# A nanobody against a Propionivibrio DUF5666 domain

The site on this DUF5666 domain-containing protein from Propionivibrio poses a mixed chemical problem. Its strands offer hydrophobic side chains and backbone hydrogen bonds, while acidic and basic groups lie close together around its loops. A binder must suit both surfaces at once.

Target: MRSLLLNALCATVFAFSATTALAADVKMVGVVEKIQLAPDGKSAKATLKDNKSGNSVVLSIGDDETLDKFKDKRIQVGDEIRARFDDAGGNNQSKSFRKTAGC

Starting nanobody: DVQLQASGGGSVQAGGSLRLSCVASQNLFEYSMVGWYRQVPGSQRERVALIFNDDIKYAGSVEGRFTISRDNAKNSIYLQMNNLKPEDSAVYYCRASFKRFYWGQGTQVTVSS

Predicted starting complex, target first:
């Protein structure tokens, strides 16, 4: 007759919080002005024109996902990008490079 | 072709001050992400100060002692360095990011204890 199972609450909250304060990271939203793939296809430079200021910024791209999108034109000149990059070494190394959802 | 010319380095005793200057050969800095970097031999280059979108960032080790500024009429950026410490000794470089990376030649800063 009745089992009292006092349950451990399994709250499976898969909230991936980006709570890390990346002091070196810079964020921007800009339009791609130029994409320069390296001859070996393992790196690229992307020039973004910042939407807010009109400043032009060069980012260094080294992740395969973004490089593939350059190669097959899923990202091209004229696309609006939300970017995050690490400028601690002076190379503006991209950590996130995504087309915006807006039209 | 745009060139950056850095100057103002030298030797000072701890607690002293220096002002670094970086002049661009044309109007580059107004439309750029600009900054000062430094490098000690055997180490990676590190950011000292940065201007982007009217925001200014400093390395924690220099905040309150160093001031970056920009004078667009003179195509120049500056680094005022106050209360210098021996650990500030390095080669200092100015940089702009505009369509490509532009680096000045280094200027040596040496702080004696």
């Amino acid at each position: 007759m009745r089992s009292l199972l006092l349950n451990a609450l399994c709250a499976t909250v898969f909230a991936f919080s980006a709570t890390t304060a990346l002091a070196a990271d810079v964020k921007m939203v800009g339009v791609v002005e130029k994409i320069q793939l390296a001859p070996d296809g393992k790196s690229a430079k992307a020039t973004l024109k910042d939407n807010k200021s009109g400043n032009s910024v060069v980012l260094s791209i080294g992740d395969d996902e973004t490089l593939d999108k350059f190669k097959d034109k899923r990202i091209q000149v004229g696309d609006e990008i939300r970017a995050r990059f690490d400028d601690a070494g002076g190379n503006n190394q991209s950590k996130s490079f995504r087309k915006t959802a807006g039209c | 072709d745009v060139q950056l010319q850095a100057s103002g380095g030298g030797s000072v005793q701890a607690g002293g001050s220096l002002r670094l200057s970086c002049v661009a050969s044309q109007n580059l800095f107004e439309y750029s992400m600009v900054g000062w970097y430094r490098q000690v031999p055997g180490s990676q280059r590190e950011r000292v100060a940065l201007i982007f979108n009217d925001d200014i960032k400093y390395a924690g080790s220099v905040e309150g002692r160093f001031t970056i500024s920009r004078d667009n009429a003179k195509n120049s950026i500056y680094l005022q360095m106050n209360n210098l410490k021996p650990e500030d000794s390095a080669v200092y470089y100015c940089r702009a990011s505009f369509k490509r990376f532009y680096w000045g030649q280094g200027t040596q800063v040496t702080v004696s204890s």

All structures here, and all gains, losses and ties, are estimates from computation rather than measurements. Numbering is sequential along each chain, not by an antibody convention. Each round makes one replacement in the template, the best binder so far.

## N53F

Binder Asn53, in CDR2, hydrogen-bonds to target Asp50 and Ser53. With N53F, the predicted interface is poorer than the template's. No reliable pose emerges, but a phenyl ring cannot supply those bonds. Asn53 stays.

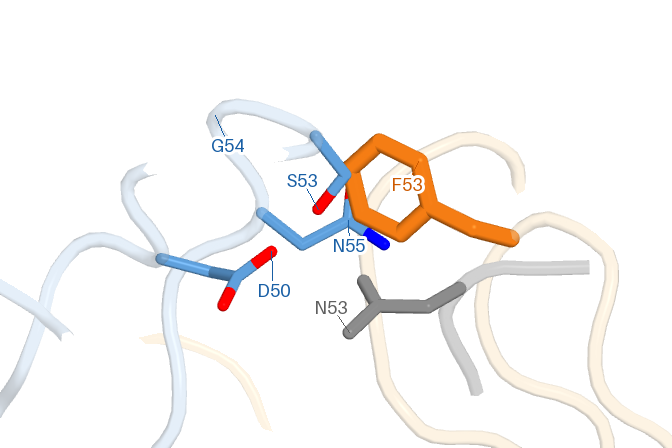
N53F overlaid on the earlier pose near target Asp50, Ser53 and Asn55, with the old side chain gray, the new one orange and the target's residues blue. These views use one predicted model apiece and draw its polar contacts as dashes; the text follows the consensus of the predictions, so the two can differ.

## F52L

Neighboring Phe52 rests on target Val26, Met28 and Val57. F52L is predicted to yield a looser binder and is dropped. Its placement is uncertain; leucine may cover this hydrophobic patch less fully than a flat ring.

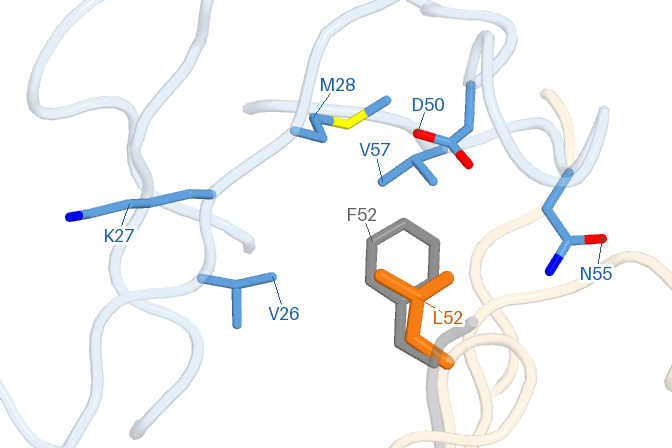
F52L overlaid on the earlier pose near target Val26, Met28 and Val57.

## S97W

In CDR3, Ser97 hydrogen-bonds to target Asn92 and the Val58 backbone. There is reason to expect that S97W weakens binding greatly, so serine stays. The model finds no convincing arrangement, perhaps because an indole cannot fit so near the strand.

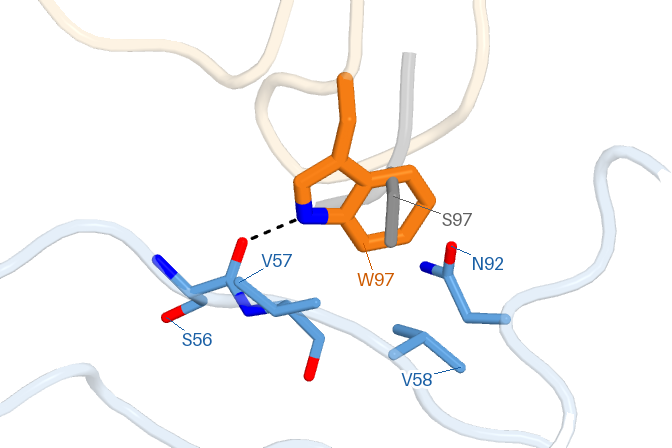
S97W beside target Val57, Val58 and Asn92.

## R95L

Arg95, in CDR3, forms a salt bridge with target Asp87, lies against Gly90, and hydrogen-bonds to that glycine's backbone and to Asn92. Carrying R95L, the nanobody is predicted to bind far more weakly. Its pose is unresolved, but leucine lacks the charge and donors this loop seems to need. Arg95 remains.

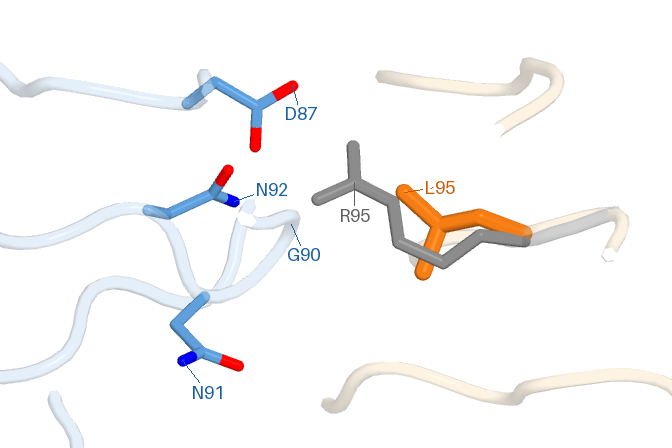
R95L overlaid on the earlier pose near target Asp87, Gly90 and Asn92.

## N53R

N53R changes the binder asparagine that bonds to target Asp50 and Ser53. The computed interface improves, and this variant becomes the template. Arg53 forms a salt bridge with Asp50 and lies along target Lys52 and Ser53. The ion pair apparently outweighs the nearby like charge of Lys52.

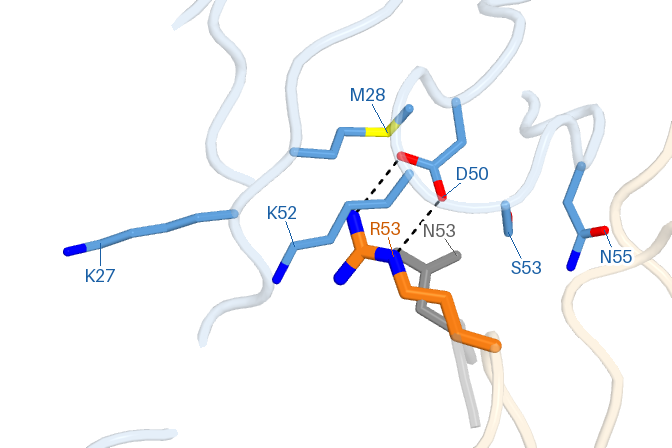
N53R beside target Asp50, Lys52 and Ser53.

## S32H

Ser32, in CDR1, only grazes target Asn55 and Ser56. S32H yields a much looser binder in the prediction and is set aside. No dependable pose results; the imidazole may crowd the interface or disturb CDR1.

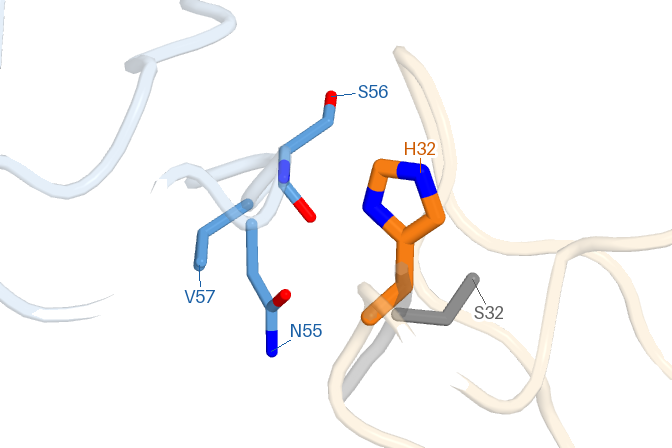
S32H overlaid on the earlier pose near target Asn55, Ser56 and Val57.

## F101Y

The CDR3 ring of Phe101 sits against target Lys45, Val58, Asn91 and Asn92. F101Y is expected to make binding much weaker, so phenylalanine stays. With no trustworthy pose, one can only infer that the added hydroxyl lacks room or a bonding partner.

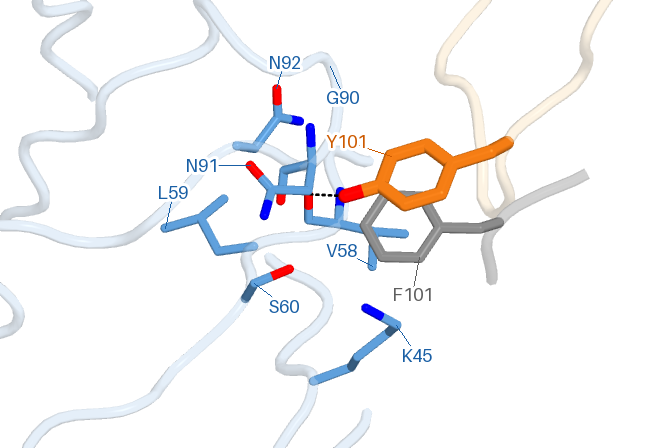
F101Y among target Lys45, Val58, Asn91 and Asn92.

## F98G

Phe98, in CDR3, leans on target Ser56 and hydrogen-bonds to it through the main chain. Carrying F98G, the nanobody is predicted to bind far more strongly, and it becomes the template. Gly98 makes a backbone-to-backbone hydrogen bond with target Val58. Losing the ring and gaining flexibility probably lets CDR3 settle against the strand.

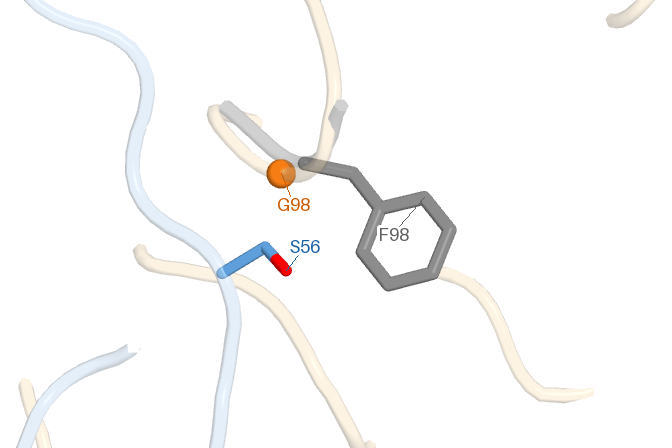
F98G beside target Ser56.

## S32M

Binder Ser32 now just brushes target Asn55. The modelled interface with S32M is far worse than the template's, and serine remains. The pose is again uncertain. Methionine and histidine differ chemically but both exceed serine in size, suggesting limited space.

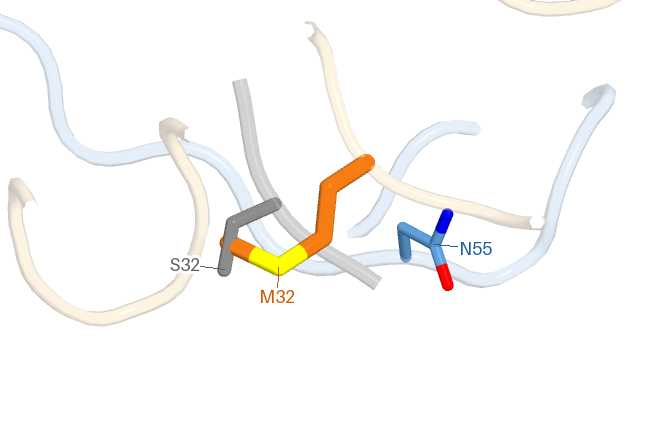
S32M beside target Asn55.

## F52T

In this template, Phe52 covers target Val26 and Val57. F52T is predicted to loosen binding greatly and is discarded. No firm pose appears. Threonine is smaller and more polar than leucine, and presumably even less able to substitute for the ring.

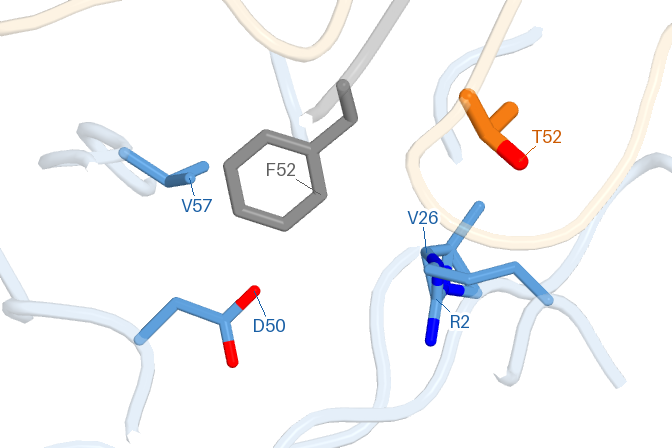
F52T near target Val26, Asp50 and Val57.

## S97G

Binder Ser97 now hydrogen-bonds only to target Asn92. There is reason to expect much weaker binding with S97G, which is not kept. Gly97 scarcely reaches target Ser56, although binder Lys99 gains contact there. Removing the side chain may leave a gap, or make the loop too flexible beside Gly98.

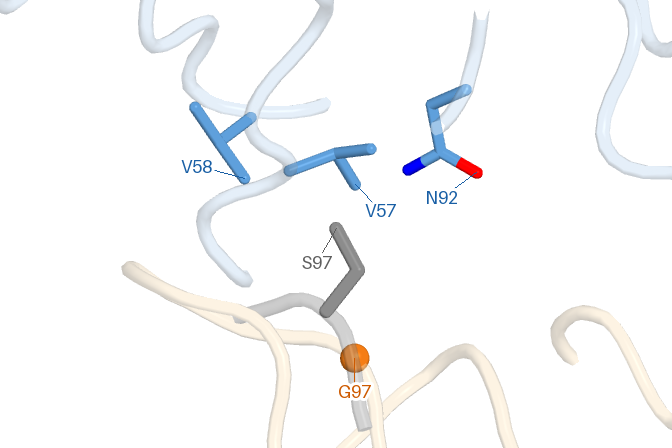
S97G beside target Val57, Val58 and Asn92.

## F101T

F101T removes the binder ring lying against target Lys45, Val58, Asn91 and Asn92. The variant is probably a weaker binder, and the template stands. Thr101 only skims target Val58, Gly90 and Asn92. Binder Tyr37 shifts from target Gly89 and Gly90 toward Asp87 and Ala88, losing its hydrogen bond to the Asp87 backbone. Threonine seems too small for this space.

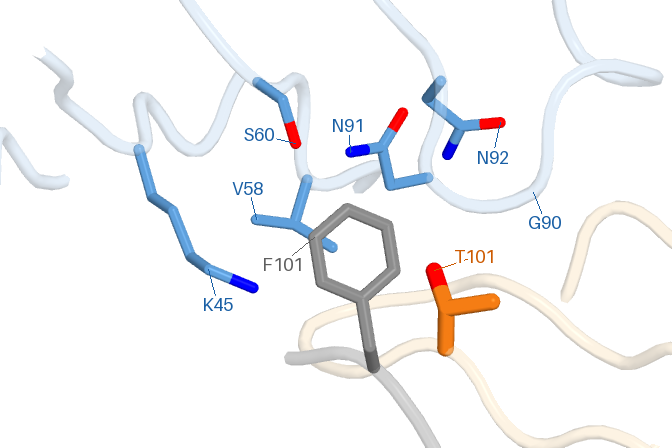
F101T among target Lys45, Val58, Gly90 and Asn92.

## S97A

S97A removes the binder hydroxyl that bonds to target Asn92. The predicted interface is better, and the variant becomes the template. Ala97 lightly touches target Ser56, Val57, Val58 and Asn92, while framework Arg45 gains a hydrogen bond to the target's Gly89 backbone. Given the glycine and tryptophan results, a methyl group may fill a tight space or steady the loop, with the hydroxyl dispensable.

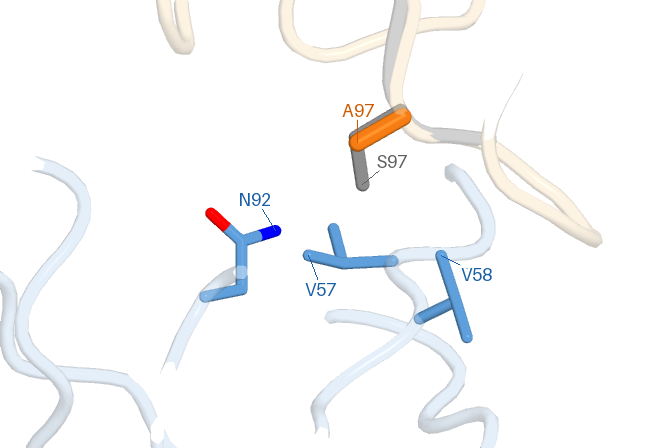
S97A beside target Val57, Val58 and Asn92.

## R53S

Binder Arg53 pairs with target Asp50 and rests against Lys52. R53S yields a far looser binder in the model, so arginine stays. The serine still hydrogen-bonds to Asp50, but the salt bridge and Lys52 contact disappear, and binder Tyr37 loses its bond to the target's Asp87 backbone. As with asparagine, neutral hydrogen bonding seems worth less than charge and reach.

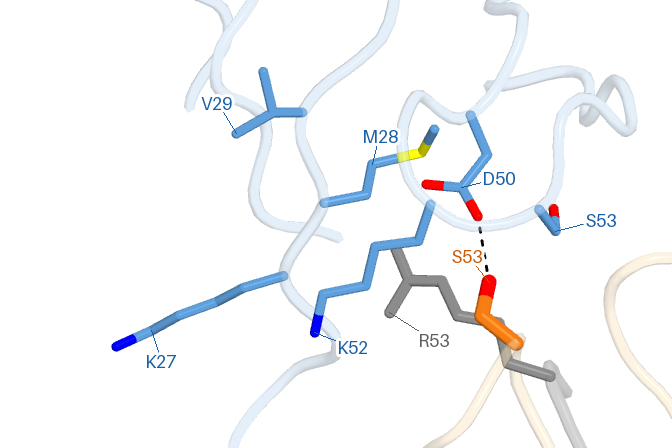
R53S beside target Asp50, Lys52 and Ser53.

## F101L

F101L places an aliphatic group where binder Phe101 meets target Lys45, Val58, Asn91 and Asn92. Binding is expected to weaken, and the template is unchanged. Leu101 retains only Val58 and Asn91. In the framework, Arg45 loses its bond to target Gly89 and Arg47 its salt bridge with target Asp87. Hydrophobicity alone appears insufficient without the ring's shape.

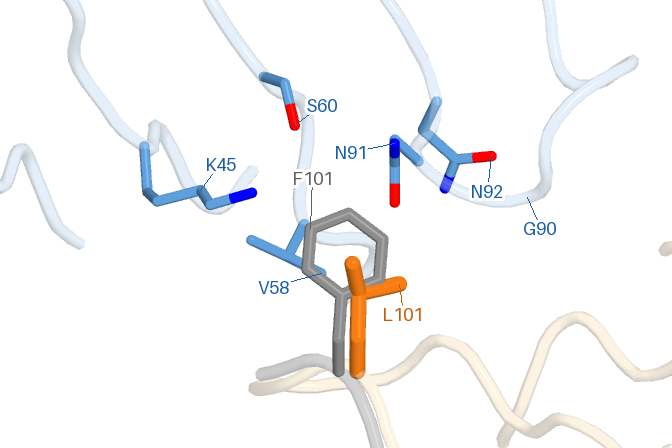
F101L among target Lys45, Val58, Asn91 and Asn92.

## M33S

Met33, in CDR1, lies against target Phe85 and Asp87. Carrying M33S, the nanobody is predicted to bind much more weakly, so methionine stays. Ser33 hardly reaches Asp87. Binder Leu50 and Phe52 pick up contacts with Asp87 and Phe85 respectively, but hydrogen bonds to the target from Arg45 and Lys99 vanish. The long nonpolar chain probably fills space that its neighbors cannot fully cover.

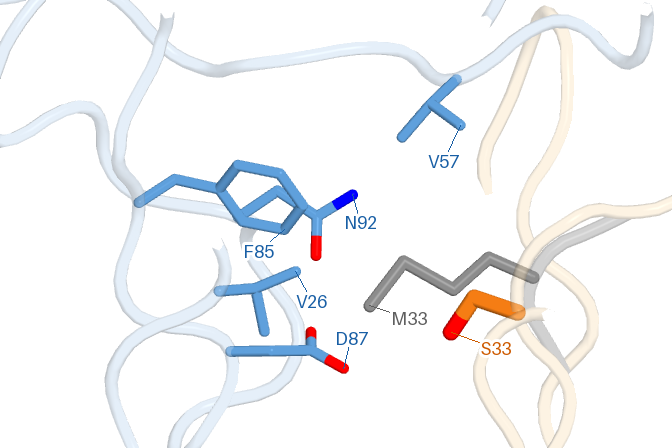
M33S near target Val57, Phe85 and Asp87.

## Y31Q

Tyr31, in CDR1, rests on target Asn55. With Y31Q, the computed interface is about equal to the template's, and tyrosine is retained. Gln31 grazes target Asn55 and Ser56, and binder Arg47 loses its salt bridge with target Asp87. The contacts do not fully explain the tie, but the ring seems to contribute little.

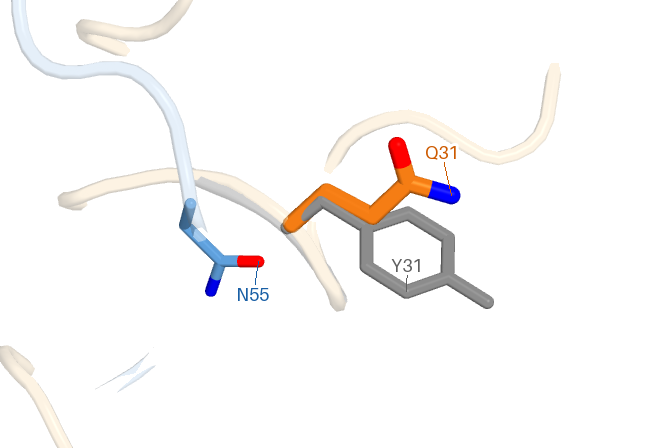
Y31Q beside target Asn55.

## The resulting design

The best design carries N53R/S97A/F98G. It is predicted to bind far better than the starting nanobody, with a confidently modelled interface.

Final nanobody: DVQLQASGGGSVQAGGSLRLSCVASQNLFEYSMVGWYRQVPGSQRERVALIFRDDIKYAGSVEGRFTISRDNAKNSIYLQMNNLKPEDSAVYYCRAAGKRFYWGQGTQVTVSS

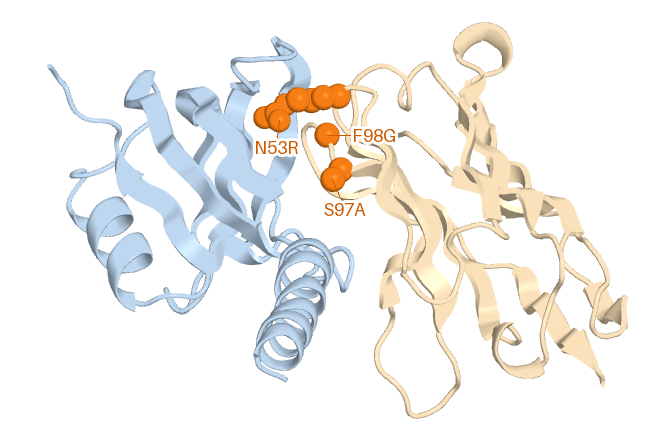
The final complex, with the target pale blue, the binder pale orange and the side chains that differ from the start as orange spheres.

## What this target wants

On the nonpolar surfaces, the predictions favor binder Phe52 over target Val26 and Val57, Met33 against Phe85, and Phe101 between Lys45, Val58, Asn91 and Asn92. Smaller substitutes fare worse at each position, as does tyrosine at 101.

At the polar groups, they favor arginine: binder Arg53 for target Asp50, and Arg95 for the loop bearing Gly90 and Asn92. Neutral replacements are best avoided at both. Framework Tyr37, Arg45, Arg47 and Trp103 also hold the target's loop from Asp87 to Gly90 in the model, though their roles are untested.

Along the target strand around Val58, they favor small binder residues: alanine at 97, glycine at 98 for close backbone pairing, and serine at 32. Bulk at these positions is disfavored, as is glycine at 97, while position 31 accepts either tyrosine or glutamine.